# Antibody substitutions against an integrase DNA-binding domain-containing protein

The target was an integrase DNA-binding domain-containing protein from an unclassified Magnetospirillum.

Target sequence: MAKKSAHGEAFLTYFHAKRGVLMSCHEDGVTLYRTPFSNGWKLFARKKADWTIEDWKAAKRRSAEQQPWWAREIRTLPSRATLQRWLEDSMCEATCGADVEHDGYGPGGSPSWLLALHLI

Starting Fv, with heavy (HC) and light (LC) chains each numbered sequentially: VH: EVQLQQSGTVLARPGASVKMSCKASGYSDDFLLLHWVKQRPGQGLEWIGTIRPFTEFTSYNQKFKGKAKLTAVTSASTAYMEVSSLTNEDSAVYYCTRRKHSKYTRFDYWGQGTSVTVSS VL: DVLMTQTPLSLPVSLGDQASISCRSSQSLLSSSGNNYLEWYLQKPGQSPKLLIYKDGQRESGVPDRFSGSGSGTDFTLKISRVEAEDLGVYYCFQTLRGYTFGGGTKLEIK

Structure prediction before any mutation:
Amino acid sequence: MAKKSAHGEAFLTYFHAKRGVLMSCHEDGVTLYRTPFSNGWKLFARKKADWTIEDWKAAKRRSAEQQPWWAREIRTLPSRATLQRWLEDSMCEATCGADVEHDGYGPGGSPSWLLALHLI
Amino acid sequence: EVQLQQSGTVLARPGASVKMSCKASGYSDDFLLLHWVKQRPGQGLEWIGTIRPFTEFTSYNQKFKGKAKLTAVTSASTAYMEVSSLTNEDSAVYYCTRRKHSKYTRFDYWGQGTSVTVSS
Amino acid sequence: DVLMTQTPLSLPVSLGDQASISCRSSQSLLSSSGNNYLEWYLQKPGQSPKLLIYKDGQRESGVPDRFSGSGSGTDFTLKISRVEAEDLGVYYCFQTLRGYTFGGGTKLEIK
């Protein structure tokens, strides 16, 4: 379920693998981001004035489609407590749920959550 | 190409605090994961903690919780470490270093170090 | 917490000698997937540490092949086949399986 903000409902939410954050793109041309450690959604960028809203939304959908396959299914992030426990342990979970080494990959090639979130 | 420039030598009194900086350049700034390492004169290296400046995620060696505080200013590509309640045991060279984000993570770039001397 | 013990603390050598530095961990560094999470760093006098060897004994790009890392589990060795003047300094092992812990260091110095 998309969260409402001062910018209304998101038309697109996706995990940005290169940055290791969850992105939320809104009808007013605003992109927000969130991590397990942020206090809610933070401003990432605003649509440039010389873009139409339609072209801008299409560009954002292409950005989401260009993410690695394992990132496209991410809609929730592990809690702070879970991540701290994993950082203190020798193992964690991959984004697919498999138990892996901190810098390991699950059976289908999903990275560990620590790699995906850029915590190691 | 990647450079970590640390702030200069600090002379401090017992009980005070010191805040030192590490400015990063020459890299893709959204992936930076910095670590801090302590080295007392004539002694070995100790890992203090890590920070991801983009999100300000932090994780600490238990020994340094409450002693060191890691912060960052993402727009300036600068991380900071504050060491509080200084004693002679805090006299050291403090390094910032980057942990390469890859399948085989490792410290590939190091700052030149910040020397802190605590004297009564 | 994983404790890392290096021996010897000081290793005097003549140039051209082979050197061997030991690192022992209080817990196994061999993961369930069969990888050893141990790295080696060299700190030359007056310089910051520099990476030599990382996970599973892999040599970092630009590090001469006279450096080799071996061992598994709790016992690891860094070997230098022919010591050169530029190899002098303090060597540190470093574990990354459970948190992050440096060894106490081994100073390689001229006899």

All structures and binding outcomes here were computed, and none was measured in an experiment.

## HC T105H and LC Y37A/K55R

The first mutant, HC T105H with LC Y37A/K55R, was predicted to be very harmful and was dropped. LC Y37 had hydrogen-bonded to the target's acidic loop at E101 and D103, LC K55 had formed salt bridges with both, and HC T105 had only grazed the target. The mutant could not be placed reliably. Losing the tyrosine was a plausible cause, though the substitutions were not separated.

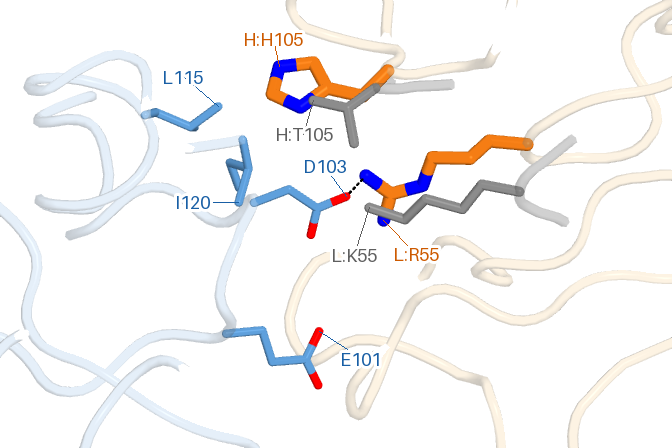
HC T105H and LC K55R near target E101, D103, L115 and I120, with old side chains gray, new ones orange and target residues blue. In every panel, a dashed line is a polar contact in that particular model; only those that persist from model to model count as bonds in the text.

## HC F31L

HC F31L came out ahead in the prediction and became the best design so far. In CDR-H1, phenylalanine had rested against target K18 and H118, which leucine only brushed. HC F54 gained target R19 but lost target Y33, and HC L33 lost target L119. These contacts did not readily explain the gain.

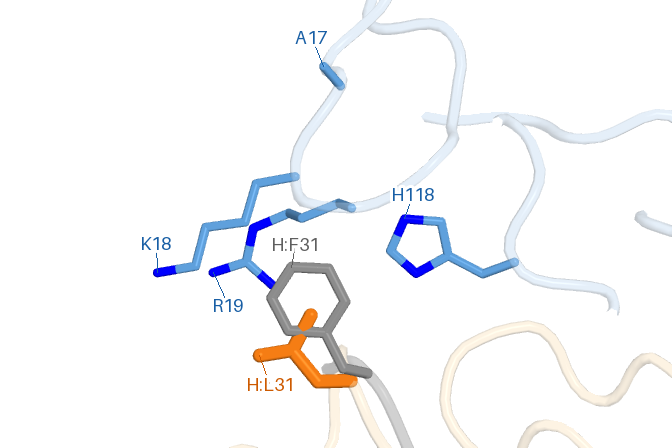
HC F31L beside target A17, K18, R19 and H118.

## LC S33Q

LC S33Q was predicted to be neutral and was not kept. This CDR-L1 serine had hydrogen-bonded to target E101. The longer glutamine lay against target M91 and E101 and bonded to the backbone of target D99 instead, apparently an even trade.

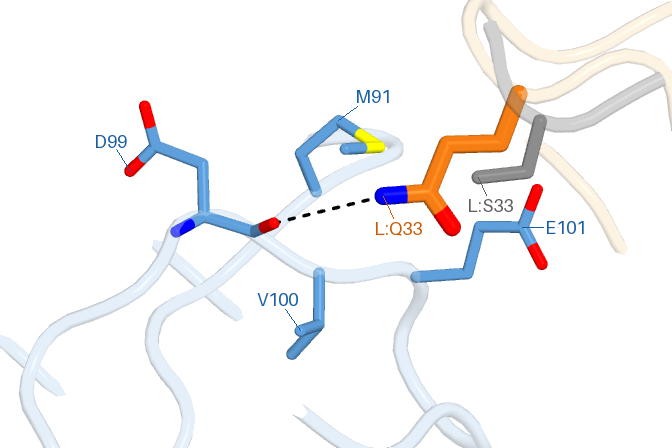
LC S33Q with target M91, D99, V100 and E101.

## HC D30N/F57L/S59G

With HC D30N/F57L/S59G, the modelled interface deteriorated sharply, and the mutant was discarded. HC D30 had paired with target R19, HC F57 had sat against hydrophobic target F37, L87 and L119, and HC S59 had made no lasting contact. No dependable binding mode emerged. Removing the charge, shrinking the ring or loosening the backbone could each have contributed.

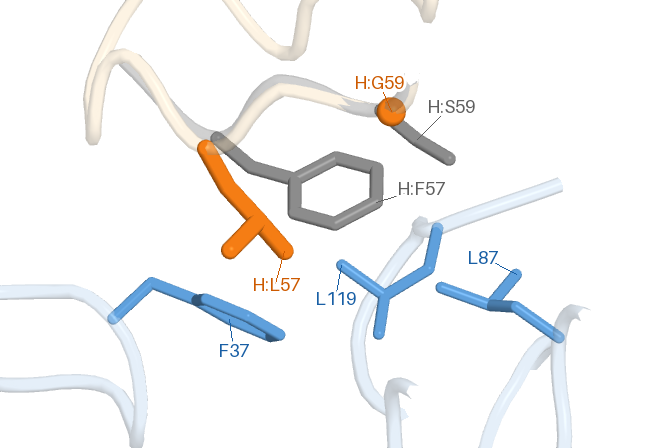
HC F57L/S59G, laid onto the earlier design's pose, near target F37, L87 and L119.

## HC L33Y

HC L33Y brought a large predicted loss and was rejected. The CDR-H1 leucine had nestled against I120, the target's last residue. With tyrosine, the complex had no trustworthy arrangement, suggesting that this spot could not accommodate a larger, more polar ring.

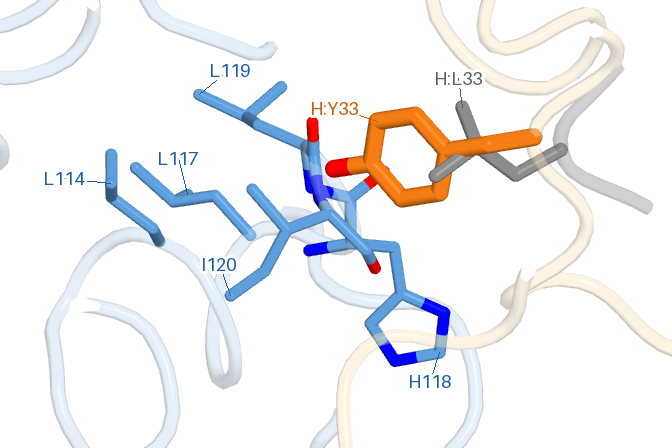
HC L33Y, laid onto the earlier design's pose, near target L114, L117, H118, L119 and I120.

## HC F54E/F57Y

HC F54E/F57Y was predicted to be strongly deleterious and was also dropped. In CDR-H2, HC F54 had covered target R19, V21 and F44, while HC F57 had met target F37, L87 and L119. The mutant's placement was uncertain. Bringing a charge and a hydroxyl to largely greasy surfaces was probably costly, though their shares remained unknown.

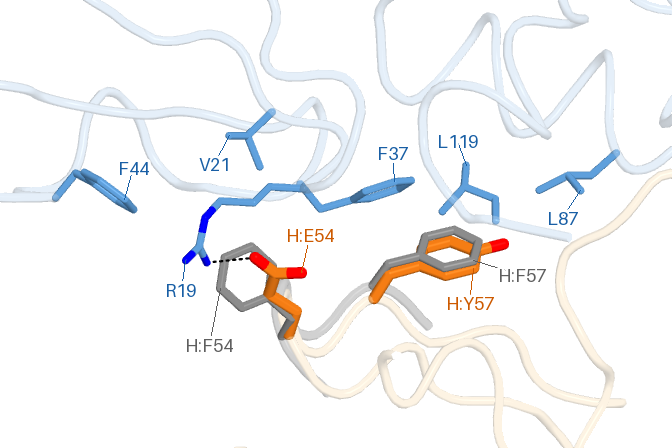
HC F54E/F57Y with target R19, V21, F37, F44, L87 and L119.

## HC L31N

HC L31N was predicted to be harmless but offered no gain, so leucine stayed. Asparagine leaned on target H118, where leucine had lightly touched target K18 and H118. The position seemed to accept polar and nonpolar side chains alike, with no need for the original ring.

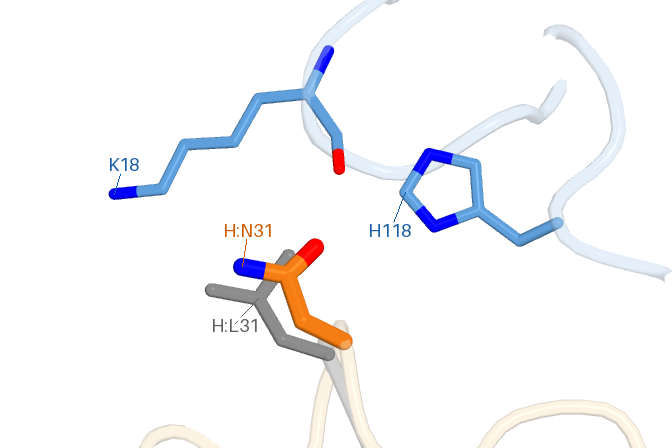
HC L31N beside target K18 and H118.

## HC D30W/F54V/T105R

HC D30W/F54V/T105R came out far behind in the prediction and was set aside. It removed the salt bridge to target R19, shortened the side chain covering target V21 and F44, and put a long cation where threonine had skimmed target D103, L115 and I120. No reliable complex remained to show which mattered most.

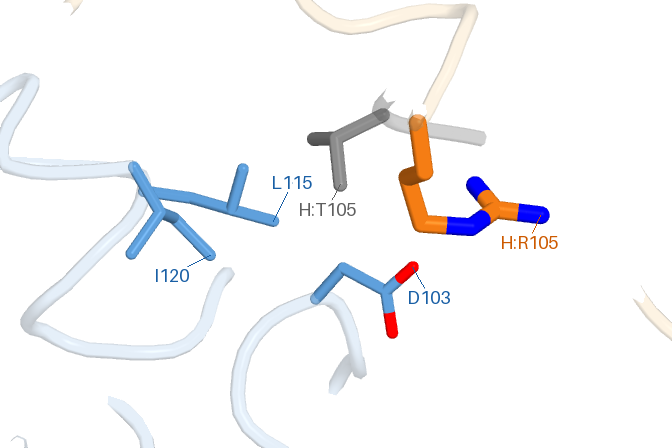
HC T105R, laid onto the earlier design's pose, near target D103, L115 and I120.

## HC S102M and LC S31Q

HC S102M with LC S31Q was a predicted loss and was not retained. Methionine in CDR-H3, like serine, merely grazed target L115. LC Q31 still touched target E101 but lacked serine's hydrogen bond. HC H101 also lost its bond to the target L115 backbone, while HC T105 gained one to target D103. The longer side chains may have disturbed the fit of these loops.

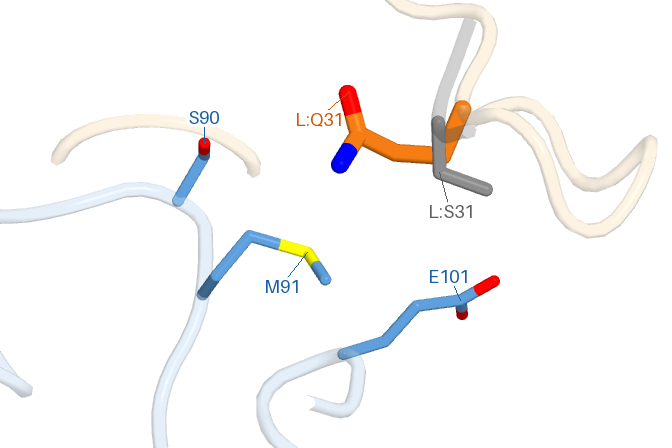
LC S31Q with target S90, M91 and E101.

## LC S31G/S32I

The modelled interface improved with LC S31G/S32I, which became the best design so far. Glycine also gave up the hydrogen bond to target E101, so that bond was evidently dispensable here. Where LC S32 had hardly reached target M91, isoleucine settled against target M91 and E101 and made a backbone hydrogen bond to the latter. Added hydrophobic contact may have helped, as may glycine's flexibility, but neither substitution was tried alone.

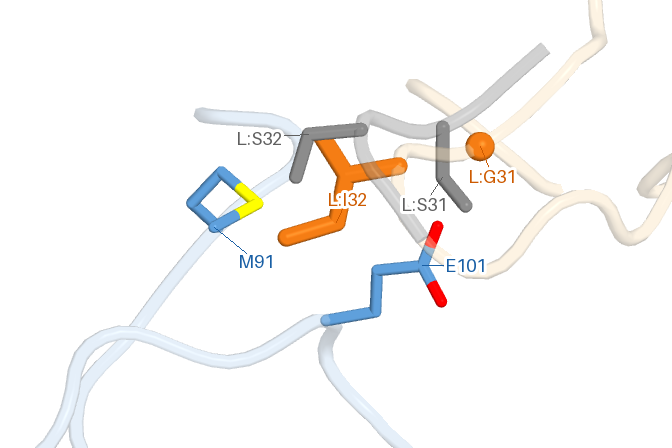
LC S31G/S32I beside target M91 and E101.

## LC S33Q with G31 and I32 in place

On this background, LC S33Q was predicted to be beneficial and was carried forward. Serine had bonded only to target E101. Glutamine kept the main-chain bond, lay along target V100 and E101, and hydrogen-bonded to the backbones of target E101 and Y105. LC I32 gained target D99 and V100, and LC G34 gained a backbone bond to target E101. A previously neutral substitution had become helpful, probably because its new neighbours positioned it differently.

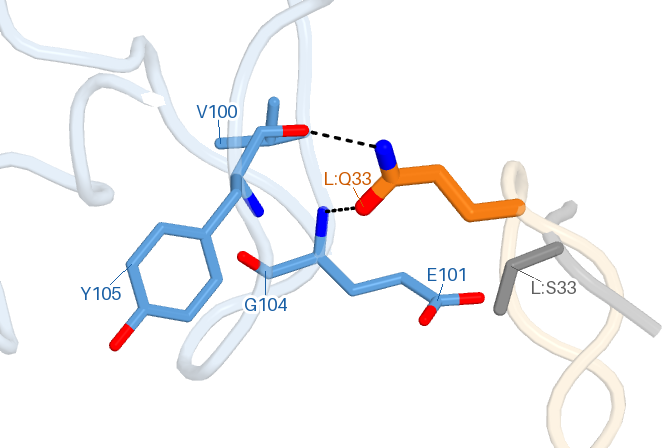
LC S33Q with target V100, E101, G104 and Y105.

## HC Y104H

HC Y104H left predicted binding about unchanged and was not adopted. Both rings only skirted target D103, suggesting that this CDR-H3 side chain contributed little directly.

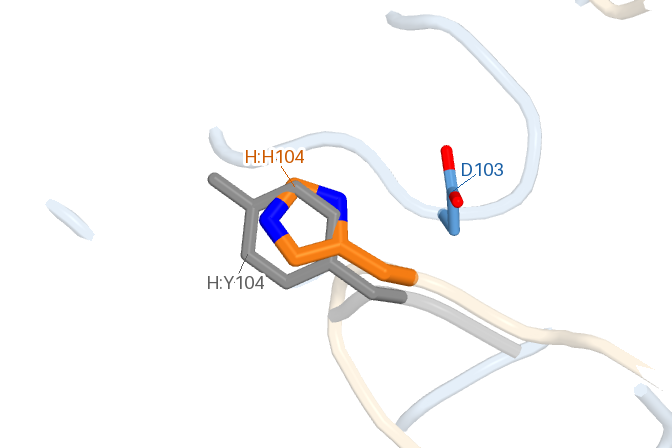
HC Y104H near target D103.

## HC S28D/T55V/S102G

HC S28D/T55V/S102G gave a predicted gain and replaced the best design so far. HC D28 made slight contact with the oppositely charged target K18, where serine had no steady partner. HC V55 kept threonine's contact with target T35 and added a backbone hydrogen bond to it, while HC G102 remained peripheral. HC R52 gained a bond to the target L117 backbone as HC H101 lost its bond to target L115. Valine's nonpolar surface may have suited its place between the CDR-H2 phenylalanines, but no single substitution could be credited.

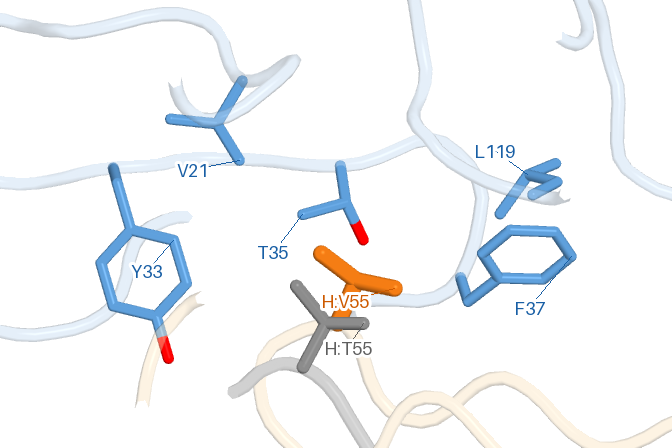
HC T55V among target V21, Y33, T35, F37 and L119.

## LC I32P

LC I32P was predicted to be harmful, so isoleucine stayed. Proline touched target M91 and E101 but lost contact with target D99 and V100, along with the backbone bond to target E101. Neighbouring LC Q33 lost its bonds to the backbones of target E101 and Y105. Proline has no amide hydrogen and restricts the main chain, which probably disrupted this network.

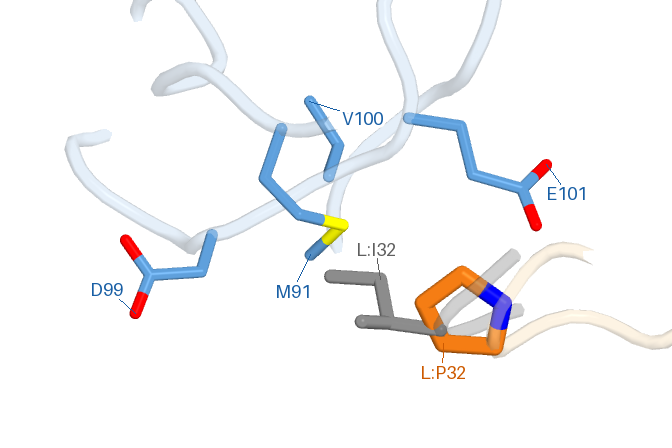
LC I32P with target M91, D99, V100 and E101.

## LC R98K

LC R98K came out level in the prediction, and arginine was retained. In CDR-L3, arginine had formed a salt bridge with target D89 and a hydrogen bond to the target E88 backbone. Lysine touched both residues without those bonds, so their precise geometry seemed unimportant.

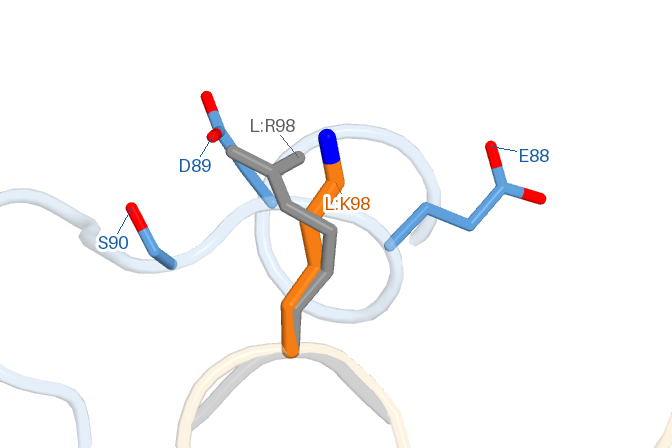
LC R98K beside target E88, D89 and S90.

## HC D108S

HC D108S was predicted to be neutral and was not kept. Neither side chain at this CDR-H3 position made lasting contact with the target, consistent with the outcome.

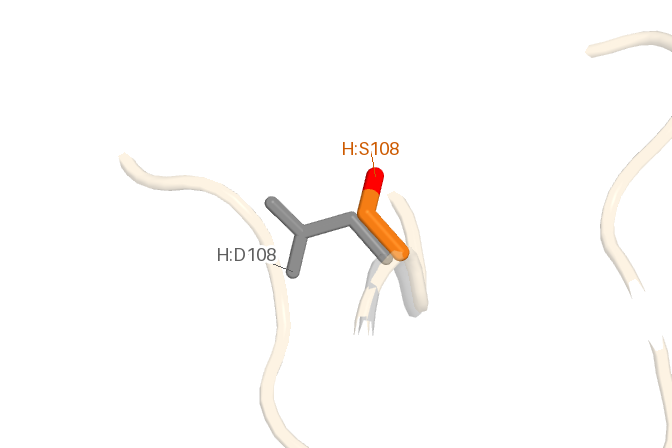
HC D108S, with no target residue close enough to be drawn.

## The resulting design

The best design overall carried HC S28D/F31L/T55V/S102G and LC S31G/S32I/S33Q. It came out far ahead of the start in the prediction, with a confidently modelled interface.

Final sequence: VH: EVQLQQSGTVLARPGASVKMSCKASGYDDDLLLLHWVKQRPGQGLEWIGTIRPFVEFTSYNQKFKGKAKLTAVTSASTAYMEVSSLTNEDSAVYYCTRRKHGKYTRFDYWGQGTSVTVSS VL: DVLMTQTPLSLPVSLGDQASISCRSSQSLLGIQGNNYLEWYLQKPGQSPKLLIYKDGQRESGVPDRFSGSGSGTDFTLKISRVEAEDLGVYYCFQTLRGYTFGGGTKLEIK

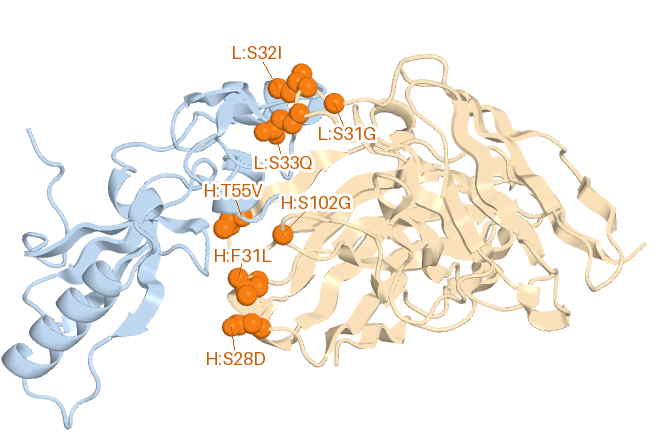
The final complex, with the target pale blue, the binder pale orange and side chains that differ from the start as orange spheres.

## What this target wanted from a binder

The predictions favored hydrophobic side chains in CDR-H2, with HC F54 against target V21, Y33 and F44, and HC F57 against target F37, L87 and L119. They also favored leucine over tyrosine at HC 33, beside target I120. Around these, HC D30 and E56 paired with target R19 and K42, and HC R52 and H101 met the target's C-terminal residues.

At the target's acidic loop, the predictions favored hydrogen-bonding and positive partners: LC Q33, N35, Y37 and K55. Nonpolar LC I32 covered target M91 and V100, and glutamine at LC 33 helped only alongside LC G31 and I32. HC 31, 104 and 108 and LC 98 each tolerated an alternative.

The modelled results argued against tyrosine at HC 33 and proline at LC 32. They also urged caution in replacing HC D30, F54 or F57, or LC Y37 or K55, although those residues were only changed in combinations.